The surface this minibinder covers on the bacterial outer-membrane lipoprotein LolB consists mostly of β-strands, together with adjoining loops and the edge of a helix.

The target sequence is: MMTRKILPFAAAVLLAACAQNNYTEQSEWPQAQEIDDFAADGRLAVKIKEKGSYANFDWRYQGQMQTVDVNTPLGNTVGKLCQDSLGVLAVDAKGRVYQAQNAAELSSSLLGFELPLQYLHLWASGKRAAGEPYQILADGRLQQSGWNIRRSVGEQNEAKILFLENSKLSIRLVFDDWDKLPKSERKMQCAERSGAEQP

The 81-residue starting binder is: NPYLKKLPFFHRVFQGWAYEVINPDGDGDDEEVTKGLEEFQALETKYANRFMDGEDFDEIEKDYDKERKELLKEIKERLKQ

All structures and outcomes here are computed, so every verdict on binding is a prediction with no measurement behind it. Each mutant is built on and compared with the incumbent, the best design so far.

The first mutant is E61T, in binder helix 4, where the glutamate forms a salt bridge with target R43. It scores level with the starting design, which remains the incumbent. Threonine hydrogen bonds to target R43 and Y54, and these neutral bonds may make up for the lost charge pair.

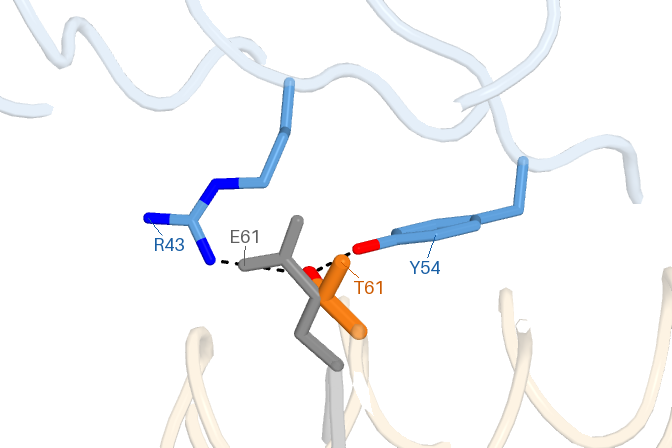
E61T, with the old side chain in gray, the new one in orange, and target R43 and Y54 in blue. Here and below, any dashes link polar atoms that lie close in one sampled model; the text follows the consensus of the predictions, so the two can differ.

F14M replaces a helix 2 ring that rests on target S53, Y54, A55 and V78. The change is predicted to be tolerated, without a gain, and is not kept. Methionine reaches instead to T72 and P73 in a target loop, apparently trading one patch for another of similar value.

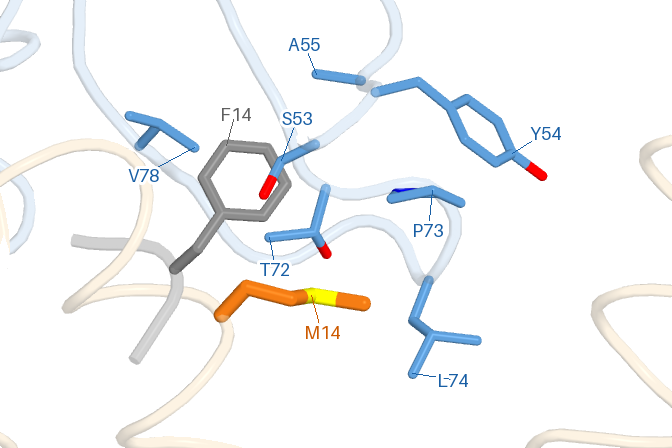
F14M among target S53, Y54, A55, T72, P73 and V78.

In helix 3, M52L alters a methionine that spreads across target A45, V46, K47, F163 and S170 to R172. The mutant scores about the same, so methionine stays. Leucine touches only target A45, K47 and R172 but keeps the backbone hydrogen bond to R172, suggesting that methionine's extra reach is dispensable.

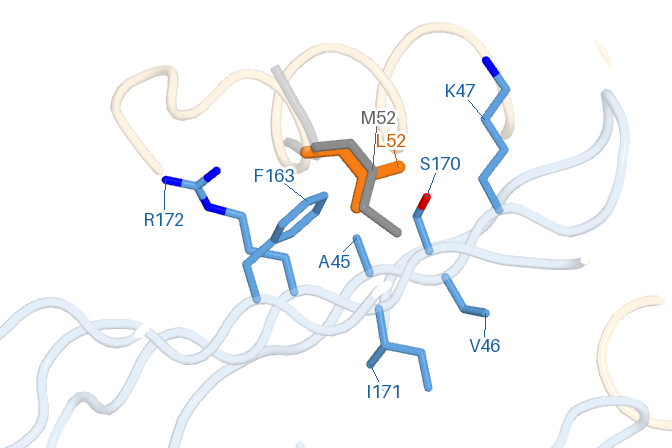
M52L beside target A45 to K47, F163 and S170 to R172.

Next come F9W and E44Q together. Binder F9, in helix 2, touches target L111, while E44, in helix 3, only grazes target G52 to Y54. This mutant scores above the starting design and becomes the incumbent. Tryptophan keeps target L111 and adds G79, K80, L81, A90 and V91, and glutamine hydrogen bonds to the backbone of target Y54. The larger ring plausibly fills a mostly nonpolar pocket, and the amide can donate a hydrogen bond where a carboxylate cannot, but the credit cannot be divided between them.

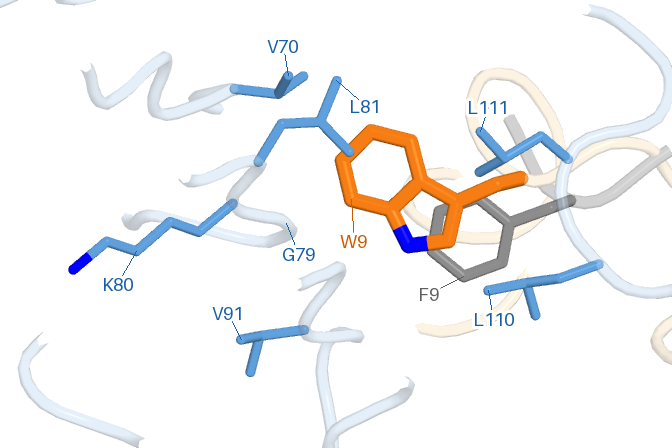
F9W with target V70, G79 to L81, V91, L110 and L111.

F10M and Q41H change a helix 2 ring lying against target V46, V70 and F113, and a helix 3 glutamine that touches target K51 and bonds to the G52 backbone. The pair is predicted to be tolerated, and the incumbent stands. Methionine holds on to target V46 and F113, and histidine reproduces the glutamine's contacts, so both seem adequate substitutes.

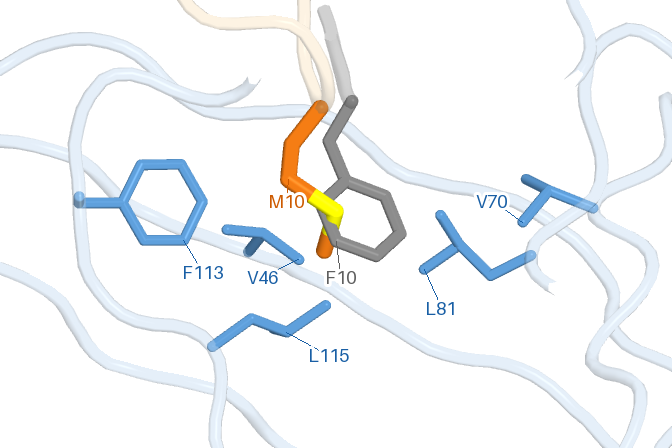
F10M near target V46, V70, L81 and F113.

F14I revisits the phenylalanine that, in this incumbent, contacts target A55, V70, N71, T72 and V78. The mutant scores far above the incumbent and takes its place. Isoleucine only brushes target S53 to A55 and V78, while binder P8 picks up target L111. Those contacts hardly explain so large a gain. Perhaps a side chain shorter than either phenylalanine or methionine lets helix 2 settle more comfortably against the sheet.

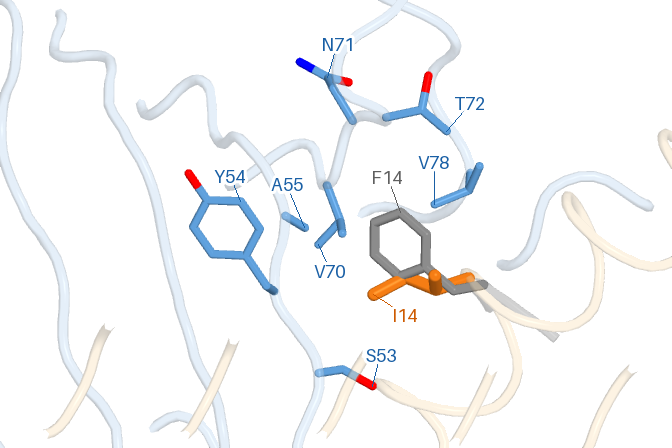
F14I amid target S53 to A55, V70 to T72 and V78.

F10I and H11I alter neighbors in helix 2. Binder F10 now sits against target L44, V46, S53, V70 and F113, and H11 lies along target K51 to S53, hydrogen bonding to S53 and the K51 backbone. The result is roughly a tie, and neither change is kept. Binder I10 retains most of the ring's partners and makes a backbone hydrogen bond to target S53, while I11 leans on target I48 and K51. These new contacts may offset the loss of histidine's polar bonds.

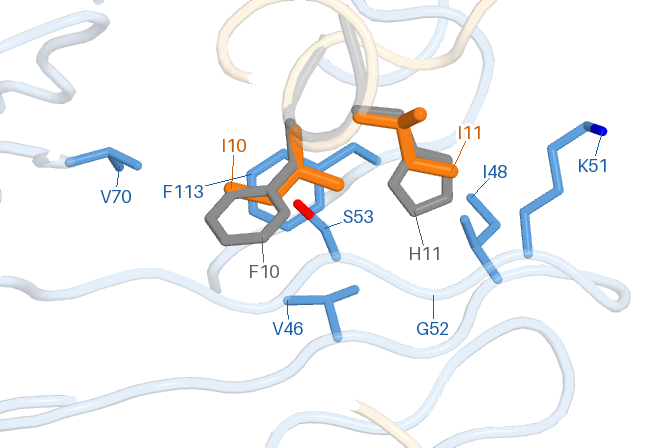
F10I and H11I with target V46, I48, K51 to S53, V70 and F113.

Another mutant combines Y3L and W9A. The helix 1 tyrosine just skims target K51. The tryptophan is surrounded by target V70, G79 to L81, A90, V91, L110 and F113, and its backbone bonds to that of L110. This combination is predicted to be severely damaging and is dropped. Leucine finds no lasting partner, and alanine touches only target L111. The emptied pocket is the likelier cause, although Y3L could contribute.

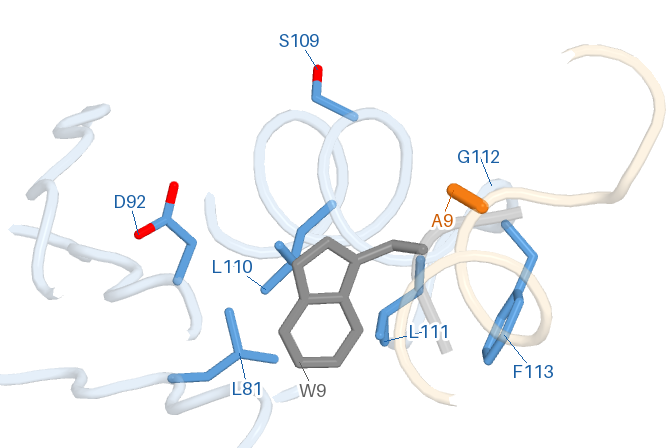
W9A beside target L81, D92 and S109 to F113.

F10L and V13L put leucines in place of the ring near target L44, V46, S53, V70 and F113 and of a helix 2 valine on target G79, V78 and D92. The mutant scores below the incumbent and is set aside. Binder L13 keeps the valine's partners, but L10 retains only target V46 and V70, and binder W9 loses target G79 and K80. Both tolerated replacements of binder F10 kept target F113, so that contact may matter. Alternatively, the bulkier residue at 13 may displace the tryptophan.

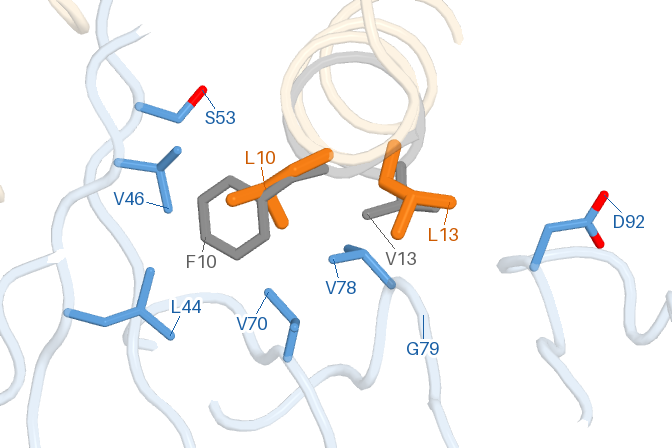
F10L and V13L with target L44, V46, S53, V70, V78, G79 and D92.

Early in helix 4, F57P removes a ring that contacts target I161 and V174, at a position whose backbone hydrogen bonds to target R43. It scores on a par with the incumbent, which stays. Proline preserves the bond and the V174 contact. It probably fits because the first turn of a helix has little need for a backbone NH.

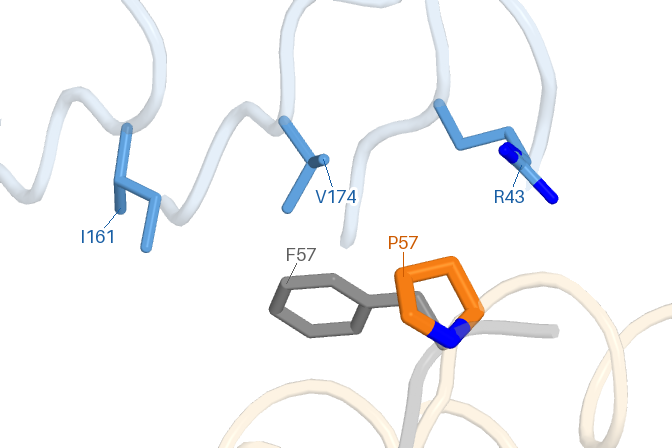
F57P next to target R43, I161 and V174.

W9F and F57D change both the tryptophan in the pocket around target L81 and V91 and the ring on target I161 and V174. Together they are predicted to be tolerated, but are not adopted. Phenylalanine keeps much of the pocket and the backbone bond to target L110, while aspartate forms a salt bridge with target R43. The new charge pair could be masking a cost of the smaller ring.

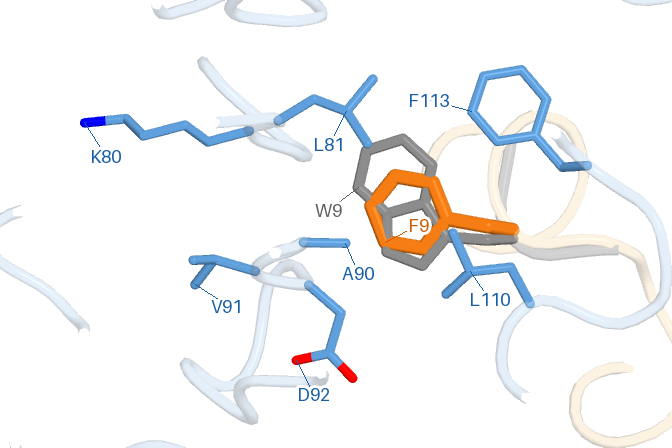
W9F among target K80, L81, A90 to D92, L110 and F113.

In helix 3, Q44Y and A48S replace the glutamine bonded to the backbone of target Y54 and an alanine set against target G52 and S53. The mutant scores far below the incumbent and is discarded. Serine keeps the alanine's contacts, but tyrosine loses the hydrogen bond and scarcely meets the target. The missing bond may be responsible, as may a polar hydroxyl pressed against the strand at binder position 48.

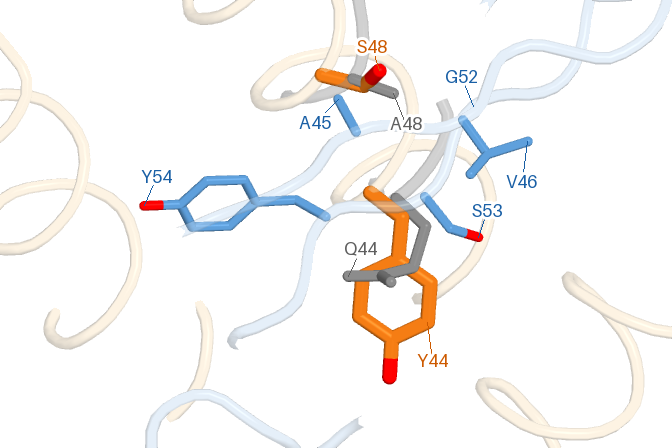
Q44Y and A48S facing target A45, V46 and G52 to Y54.

Q44F and F51D change that same glutamine and a helix 3 ring nestled among target R43, L44, A45, Y54, R172 and V174. The pair is predicted to be highly damaging, leaving the incumbent in place. Binder F44 makes only glancing contact and no hydrogen bond. D51 gains a salt bridge and a backbone hydrogen bond with target R172 but packs against only A45 and Y54. Those polar gains apparently cannot repay the combined loss of the buried ring and the amide.

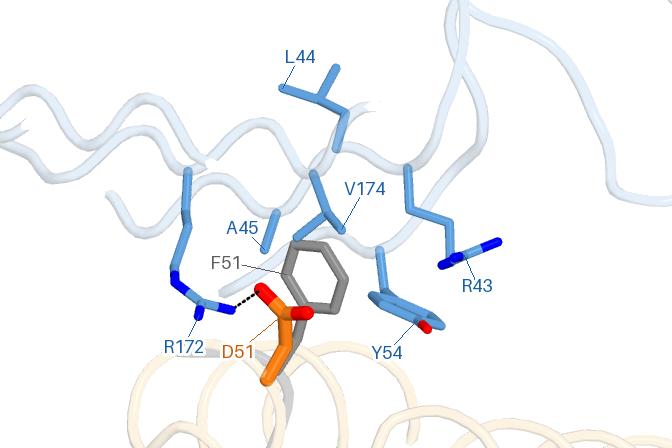
F51D with target R43 to A45, Y54, R172 and V174.

F57P returns with D65I, pairing removal of the ring on target I161 and V174 with replacement of a helix 4 aspartate that has no stable target contact. This mutant scores above the incumbent, and both changes carry forward. Proline behaves as before, isoleucine rests on target P73 and L74, and binder E61 gains hydrogen bonds to target Y54 and N56. Since F57P alone was neutral on the same background, the gain probably comes from D65I covering the nonpolar loop, at least in the proline's company.

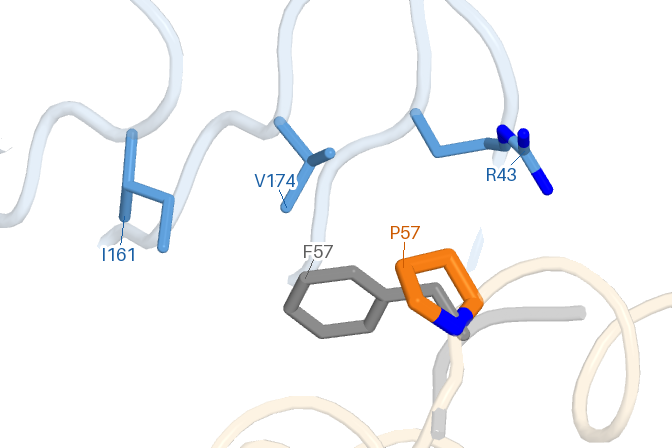
F57P alongside target R43, I161 and V174.

F51Y adds a hydroxyl to the ring held among target R43 to A45, Y54, R172 and V174. It scores far below the new incumbent and is rejected. Tyrosine hydrogen bonds to the backbone of target R43 but loses L44, and farther away binder P8 and W9 lose some contacts. The site may be too snug for the hydroxyl, shifting the whole binder, or burying that group may cost more than its bond returns.

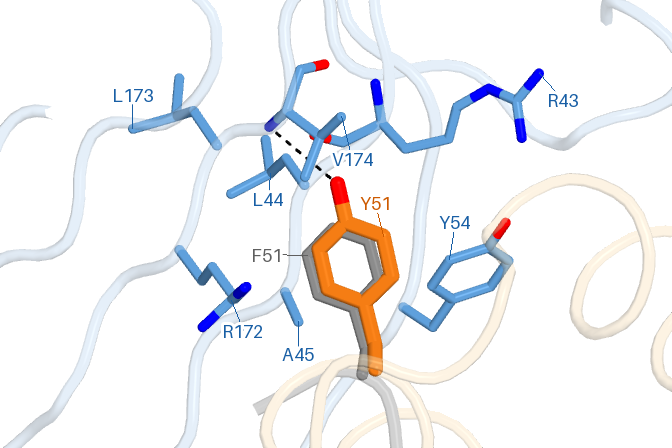
F51Y surrounded by target R43 to A45, Y54 and R172 to V174.

W9F, now on its own, shrinks the ring that contacts target V70, G79 to L81, A90, V91, Y98, L110 and F113. The change is predicted to be damaging, so tryptophan stays. Phenylalanine touches target G79, L81, A90, V91 and L111 and lacks the backbone bond to L110. It seems to underfill the pocket, a cost that F57D or the different background may have hidden earlier.

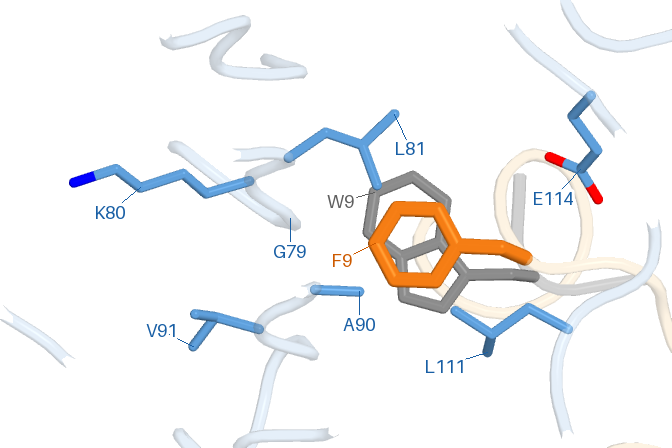
W9F with target G79 to L81, A90, V91 and L111.

The best design overall carries F9W, F14I, E44Q, F57P and D65I. It scores far above the starting binder, and its interface is predicted with confidence.

Its sequence is: NPYLKKLPWFHRVIQGWAYEVINPDGDGDDEEVTKGLEEFQALQTKYANRFMDGEDPDEIEKDYIKERKELLKEIKERLKQ

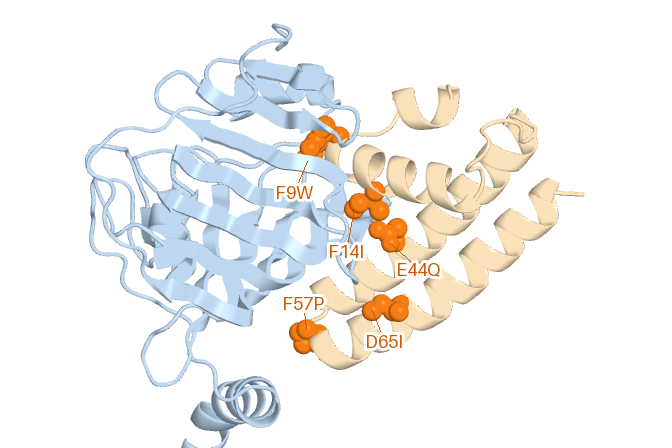
The whole final complex, with the target in pale blue, the binder in pale orange and side chains that differ from the start as orange spheres.

For this face of LolB, the predictions favor two aromatic anchors on the binder: tryptophan at 9, in the pocket around target L81, V91 and L110, and phenylalanine at 51, among target A45, Y54 and V174. In helix 2 they favor isoleucine over phenylalanine at 14, and a hydrophobic residue at 10 that reaches target F113. Along target G52 to Y54, the preferred binder combination is a hydrogen-bonding glutamine at 44 with a small alanine at 48. A nonpolar side chain at binder position 65 suits the target's P73 and L74 loop.

Binder positions 11, 41, 52, 57 and 61 appear more forgiving, at least of the replacements tried. The predictions argue against a smaller residue at 9 and against a hydroxyl or negative charge at 51. With less certainty, because these changes came in pairs, they also argue against aromatic rings at 44, serine at 48, and leucines at 10 and 13 together.